# Designing a minibinder against a Micromonosporaceae flavin reductase

The binder covers a largely helical surface of a flavin reductase from Micromonosporaceae. Small residues lie among leucines, a valine and aromatic rings, bordered by acidic side chains and a proline-rich loop carrying an arginine.

Target sequence: MSGSRSHIPSRPLWYCHSCPGVPWPCPPARASLLAEYADDRTALAVYLGSNLYEALADLHRLRPNPGPDAAAVFARFLAWAVPPRAPYWPEGEPSRNQRP

Starting binder, 93 residues: MWKKELKKYIKKAIKELKKGHKALKELEEIAAILTTEGHYDPEARELFIKFGKFLLKVLKVKKNNKKDILKDVKNADPKEIIKELEEILKEIN

This is the structural model for those sequences.
Amino acid sequence: MSGSRSHIPSRPLWYCHSCPGVPWPCPPARASLLAEYADDRTALAVYLGSNLYEALADLHRLRPNPGPDAAAVFARFLAWAVPPRAPYWPEGEPSRNQRP
Amino acid sequence: MWKKELKKYIKKAIKELKKGHKALKELEEIAAILTTEGHYDPEARELFIKFGKFLLKVLKVKKNNKKDILKDVKNADPKEIIKELEEILKEIN
Repeated sequence: MSGSRSHIPSRPLWYCHSCPGVPWPCPPARASLLAEYADDRTALAVYLGSNLYEALADLHRLRPNPGPDAAAVFARFLAWAVPPRAPYWPEGEPSRNQRP
Repeated sequence: MWKKELKKYIKKAIKELKKGHKALKELEEIAAILTTEGHYDPEARELFIKFGKFLLKVLKVKKNNKKDILKDVKNADPKEIIKELEEILKEIN
């Protein structure tokens, strides 16, 4: 384990560099990123998206059959940062027309 | 429904970039739509992954220094950003 205090991903398995056996983003990385991007959560989402692309490519290369579960890895990278909204009902729902 | 809104912001971003403006708000809306809908729709999830790939390509960002991608996008060549946005737009039906 490196002596770095940074909780950055260790490729190609995408475990936390500083937390043995813990998938990135580990809890300290999540807390640190939320604090760092407190005023710009879209920038956080974009950063996590770039890591998501690289992680899916790495994980697919390591085990192509079956490849990684893209929905699960998406949620792992993004759900704590950009939580899913309440499910959208397609018809008859009173809150259906909410738009920013 | 999210596809219409996504196309709207992509087209707006392209228009603003061609005028020499910064399209940061439009890029933020694109990212927000794709992250929100990517929880539910595999097509949105795939487009979000491509969005991340294209931003890495345009910025030539080192893997360890990606934390300021949106800031760096506004300093990037707008013609390259337009090309990537046009590619995403072509993939939306």

The binder meets this surface through helices 2 and 3, the following loop and the start of helix 4. Every structure and binding verdict here comes from computation, not experiment. Each mutant is built on, and compared with, the best design so far, called the reference. Substitutions are always in the binder, and the residues they touch belong to the target.

1. R45Q+G52I changes helix 3, where R45 rests against target A71 and F74 and G52 only grazes G49 and S50. This mutant should bind more avidly than the starting design, and it becomes the reference. Q45 keeps the same partners, while I52 settles against target V46, G49 and S50. Filling the space left by glycine is the likely gain, though Q45 may contribute.

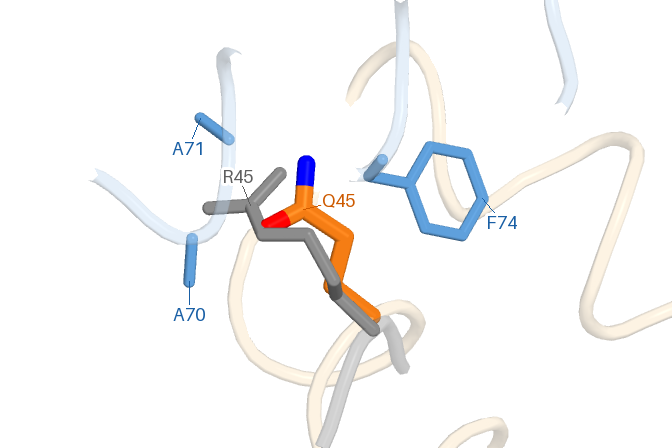
R45Q, with the old side chain gray, the new one orange, and target A70, A71 and F74 blue. The close-ups each come from a single predicted structure, whose polar contacts are dashed; the text goes by what most predictions agree on, which may be fewer bonds.

2. E37D+I52T shortens a helix 2 glutamate that pairs with target R85 and makes the side chain over V46, G49 and S50 polar. The prediction is a regression from the reference. D37 loses the salt bridge, and T52 trades packing against S50 for a hydrogen bond to the G49 backbone. Shorter reach and less nonpolar surface could both matter.

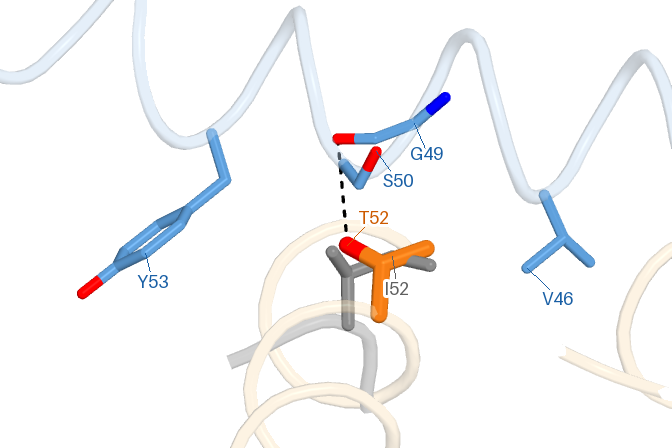
I52T beside target V46, G49, S50 and Y53.

3. Y40W+K67R replaces a helix 2 tyrosine touching target P84 and R85, and a loop lysine touching E36, Y37 and Y47. On this prediction, binding would be about the same, so the reference stays. W40 retains only P84, whereas R67 preserves the salt bridge to E36 and the backbone hydrogen bond to Y37. Arginine appears able to do lysine's job here.

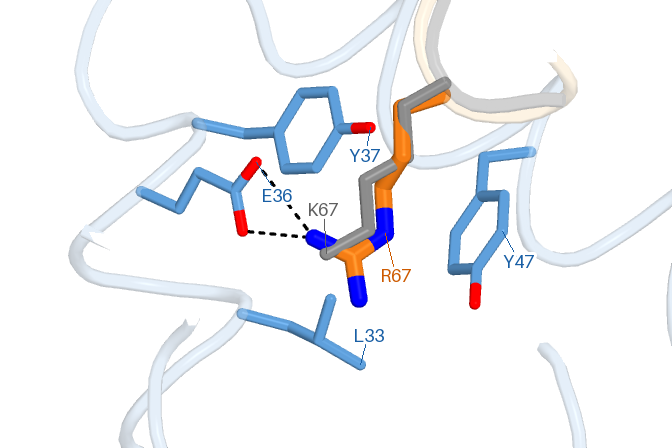
K67R among target L33, E36, Y37 and Y47.

4. T35D+Q45W alters T35 in helix 2, which touches target A45 and V82, and Q45, which touches A71 and F74. The mutant should bind far less avidly than the reference. D35 now meets target A45 and P83, W45 meets L52 and F74, and binder H39 loses its hydrogen bond to the V82 backbone. Charge in nonpolar surroundings, a bulky ring, or both may unsettle helix 2.

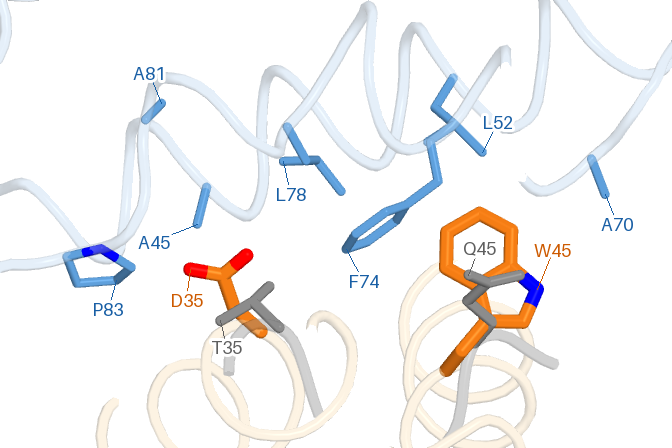
T35D+Q45W with target A45, L52, F74, L78 and P83.

5. E37Q+Y40P changes two partners of target R85: E37 forms a salt bridge with it, while Y40 hydrogen-bonds to its backbone and lies against it and P84. The computed result is a step down from the reference. Neither new residue holds a lasting contact, and binder H39 loses its bond to V82. Glutamine lacks the charge, and proline may also distort the helix.

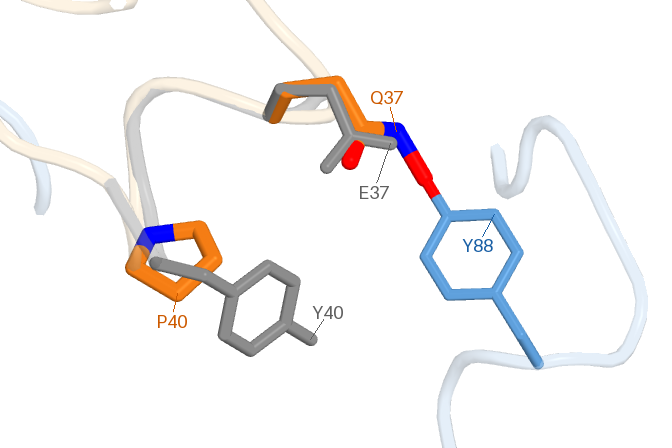
E37Q+Y40P near target Y88, with the old binder superimposed on the new pose.

6. F48W+L55E falls in helix 3, where F48 nestles among target G49, L52, F74 and L78, and L55 just brushes V46. Predicted binding becomes much weaker. The mutant cannot be placed reliably on the target, so there are no contacts to interpret. An oversized ring or a charge near valine could be responsible.

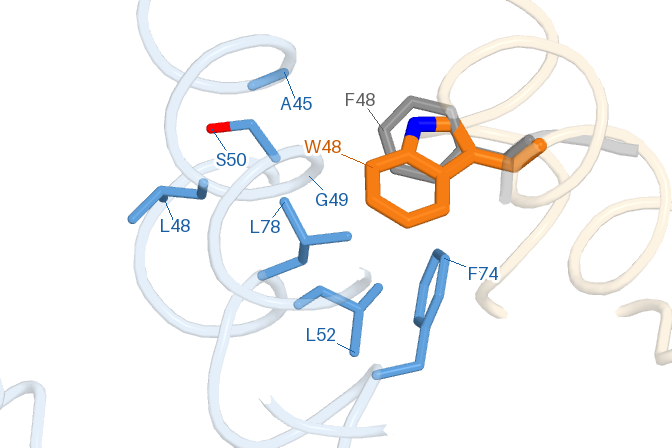
F48W overlaid on the earlier design's pose, among target residues including G49, L52, F74 and L78.

7. T35A+K66R trims the threonine against target A45 and V82 and replaces a loop lysine that touches Y47 and hydrogen-bonds to S50 and N51. The mutant should bind more avidly than the reference, and both substitutions carry forward. A35 keeps the V82 contact, while R66 lies against Y47 and forms a salt bridge with E54. That pairing plausibly helps, although alanine, which favors helices, may share the credit.

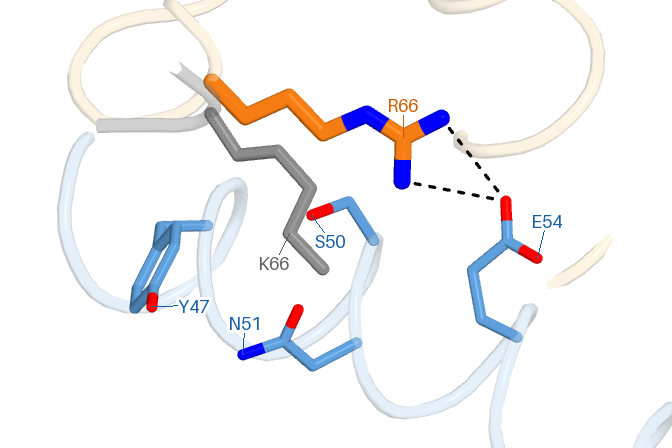
K66R beside target Y47, S50, N51 and E54.

8. M1S+I52M changes the first residue, which has no lasting target contact, and the isoleucine over target V46, G49 and S50. The prediction is an improvement, making this the new reference. S1 also stays out of contact, and M52 keeps the same partners. The contacts alone do not explain the gain, but flexible methionine may fit this surface better than branched isoleucine.

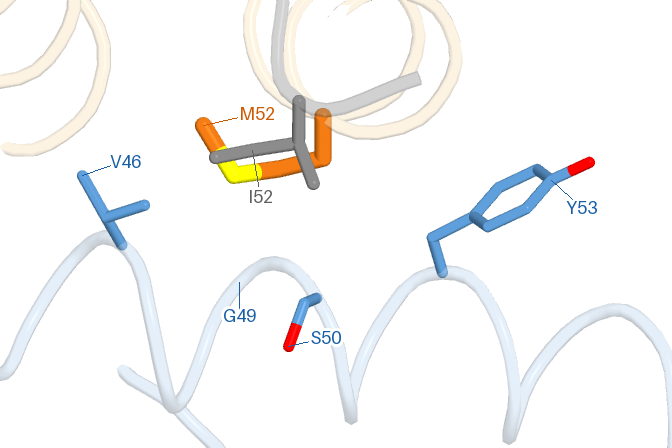
I52M beside target V46, G49, S50 and Y53.

9. H39I+L70I replaces the helix 2 histidine that touches target A79 and bonds to the V82 backbone, along with a helix 4 leucine against V46. Modelled binding is essentially no different, and neither substitution is kept. I39 gives up the hydrogen bond but contacts F74, L78, A79 and V82, while I70 still meets V46. Broader nonpolar packing may offset the lost bond.

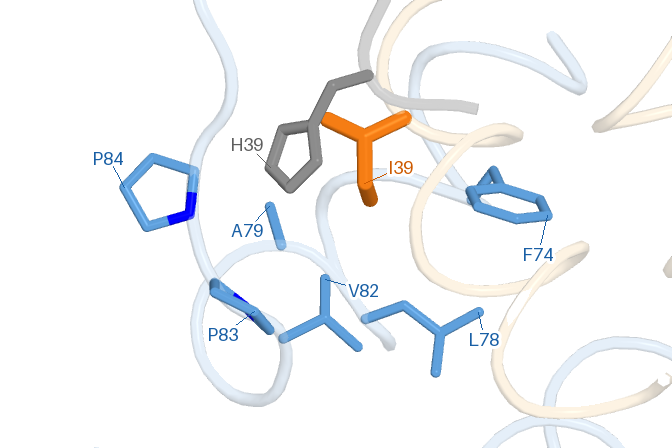
H39I with target F74, L78, A79, V82, P83 and P84.

10. L56F+I69T enlarges the helix 3 leucine against target S50, Y53 and E54, and changes a helix 4 isoleucine against V46. The mutant should bind far less avidly than the reference. Both positions keep their partners, but binder R66 switches its salt bridge from E54 to E36, and binder T36 leaves R85. The ring may shift the binder, or threonine may cover V46 poorly.

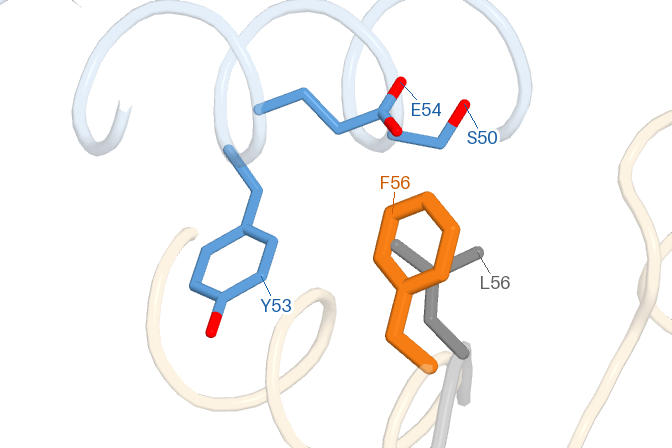
L56F beside target S50, Y53 and E54.

11. F48L+R66D shrinks the side chain among target G49, L52, F74 and L78 and reverses the charge paired with E54. The computed result is a regression from the reference. L48 reaches only F74, and D66 has no stable partner. Leucine probably underfills the site, while aspartate is poorly suited to an acidic neighbor.

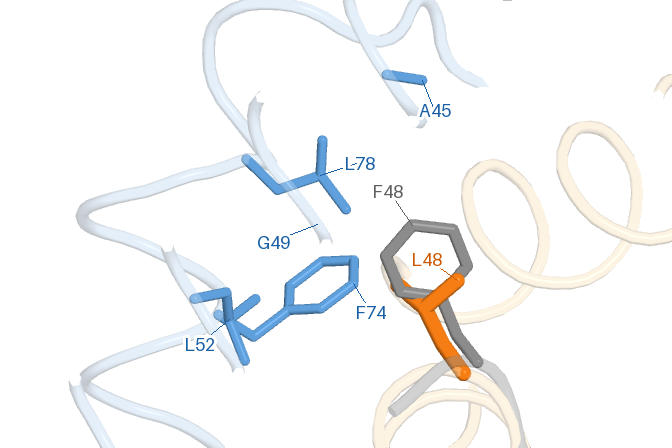
F48L among target A45, G49, L52, F74 and L78.

12. H39W+M52T replaces the histidine at target A79 and V82 and the methionine over V46, G49 and S50. On this prediction, binding would be much weaker. W39 keeps the histidine's contacts and adds P84. T52 touches only G49, bonding to its backbone, and binder F48 loses L52. Reduced packing around position 52 is a likely cost, echoing mutant 2, though tryptophan may add to it.

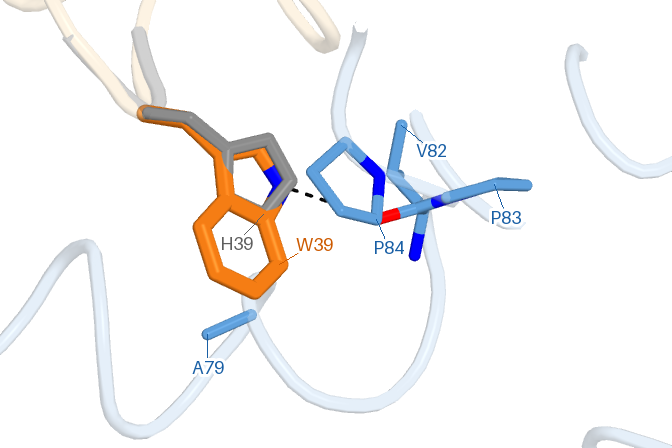
H39W beside target A79, V82, P83 and P84.

13. M52F+D68N puts a ring over target V46, G49 and S50 and neutralizes a loop aspartate that scarcely reaches A43. The mutant should bind much less avidly than the reference. F52 keeps the methionine's partners, N68 makes no lasting contact, and binder F48 loses L52. Since D68 touched so little, the likelier cause is a rigid ring holding the helices apart.

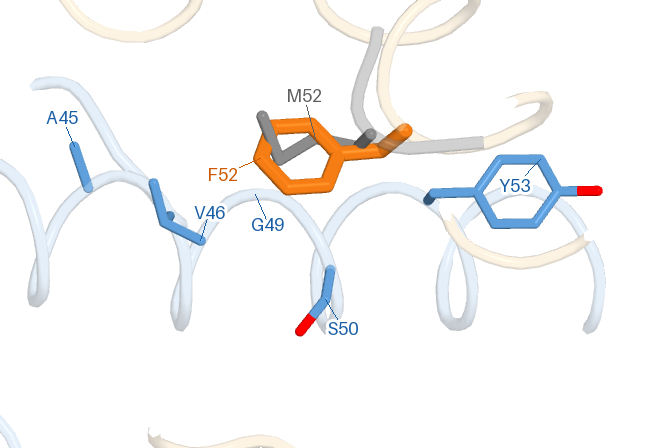
M52F with target A45, V46, G49, S50 and Y53.

14. E37N+I49M changes the glutamate paired with target R85 and a helix 3 isoleucine against L52 and L56. The prediction is a step back from the reference. M49 adds Y53, but N37 loses the salt bridge, and binder A35 and F48 lose V82 and L52, respectively. As in mutants 2 and 5, the missing charge pair is a plausible cost.

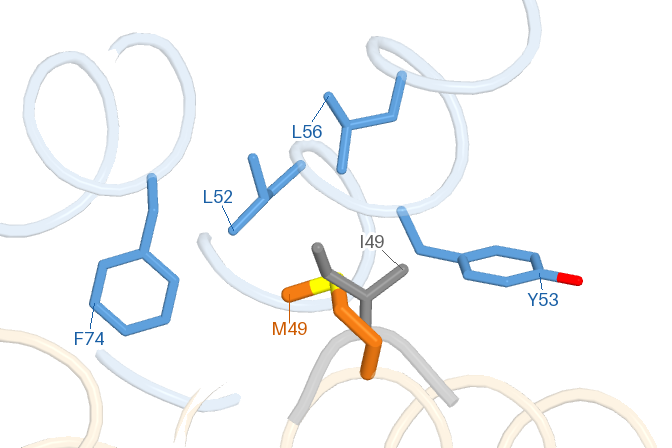
I49M beside target L52, Y53, L56 and F74.

15. E5I+F48W alters a helix 1 glutamate with no stable target contact and the phenylalanine among target G49, L52, F74 and L78. Computed binding is far weaker. I5 gains no partner, while W48 contacts A45, V46, G49 and L78, abandoning L52 and F74. Together with mutant 6, this suggests that tryptophan does not fit where phenylalanine sits.

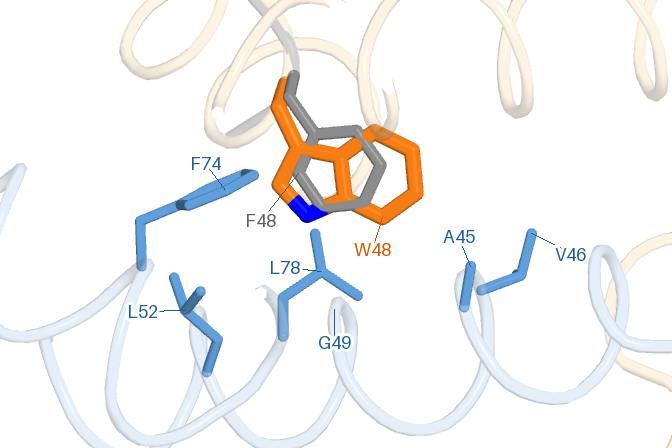
F48W among target A45, V46, G49, L52, F74 and L78.

16. M52F+L56E changes successive turns of helix 3, where M52 covers target V46, G49 and S50 and L56 covers S50, Y53 and E54. The mutant should bind far less avidly than the reference. F52 keeps its partners, but E56 loses the packing and sits near negatively charged E54. Binder E37 and Y40 also lose their polar bonds to R85. Repulsion and crowding may both contribute.

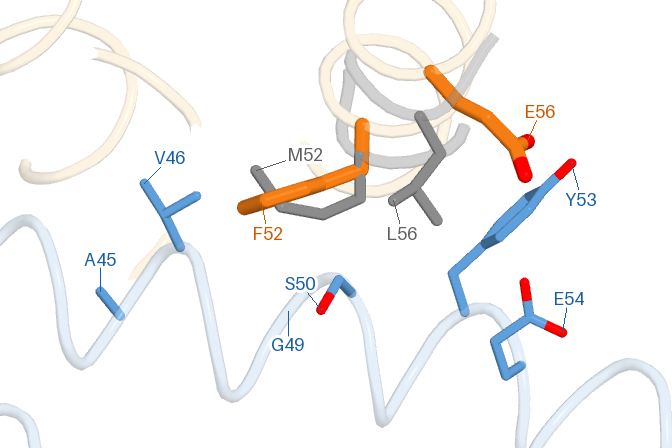
M52F+L56E with target A45, V46, G49, S50, Y53 and E54.

The best design is mutant 8, which carries M1S+T35A+R45Q+G52M+K66R relative to the start. It is predicted to bind far better than the starting design, with a confidently modelled interface.

Final sequence: SWKKELKKYIKKAIKELKKGHKALKELEEIAAILATEGHYDPEAQELFIKFMKFLLKVLKVKKNNRKDILKDVKNADPKEIIKELEEILKEIN

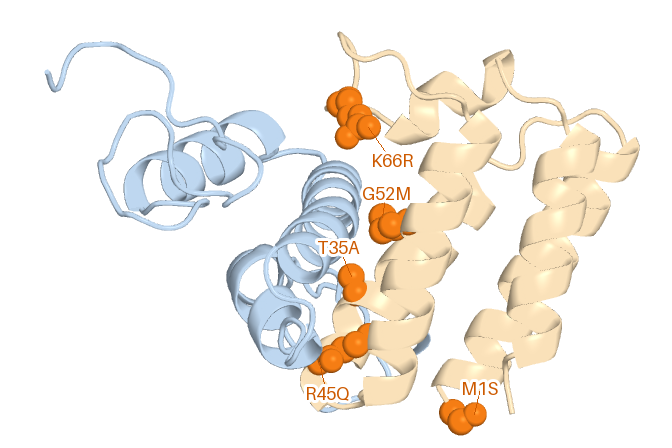
The final complex, with the target pale blue, the binder pale orange and side chains that differ from the start as orange spheres.

Because substitutions came in pairs, preferences at single positions are inferences. The predictions favor a closely fitted nonpolar center on binder helix 3: phenylalanine at 48 against target L52, F74 and L78, methionine at 52 over V46, G49 and S50, and leucine at 56 against Y53. Binder I49, I69 and L70 extend this packing, while a small residue at 35 and glutamine at 45 sit comfortably nearby.

Around that center, they favor long, complementary charges: binder E37 for target R85, binder R66 for target E54, and lysine or arginine at 67 for target E36. Isoleucine at 39 or 70 and tryptophan at 40 appear tolerated.

The predictions argue most consistently against tryptophan at 48, phenylalanine or threonine at 52, and shortening or neutralizing E37. With less evidence, they also discourage leucine at 48, proline at 40, large rings at 39, 45 or 56, threonine at 69, and acidic residues at 35, 55, 56 or 66.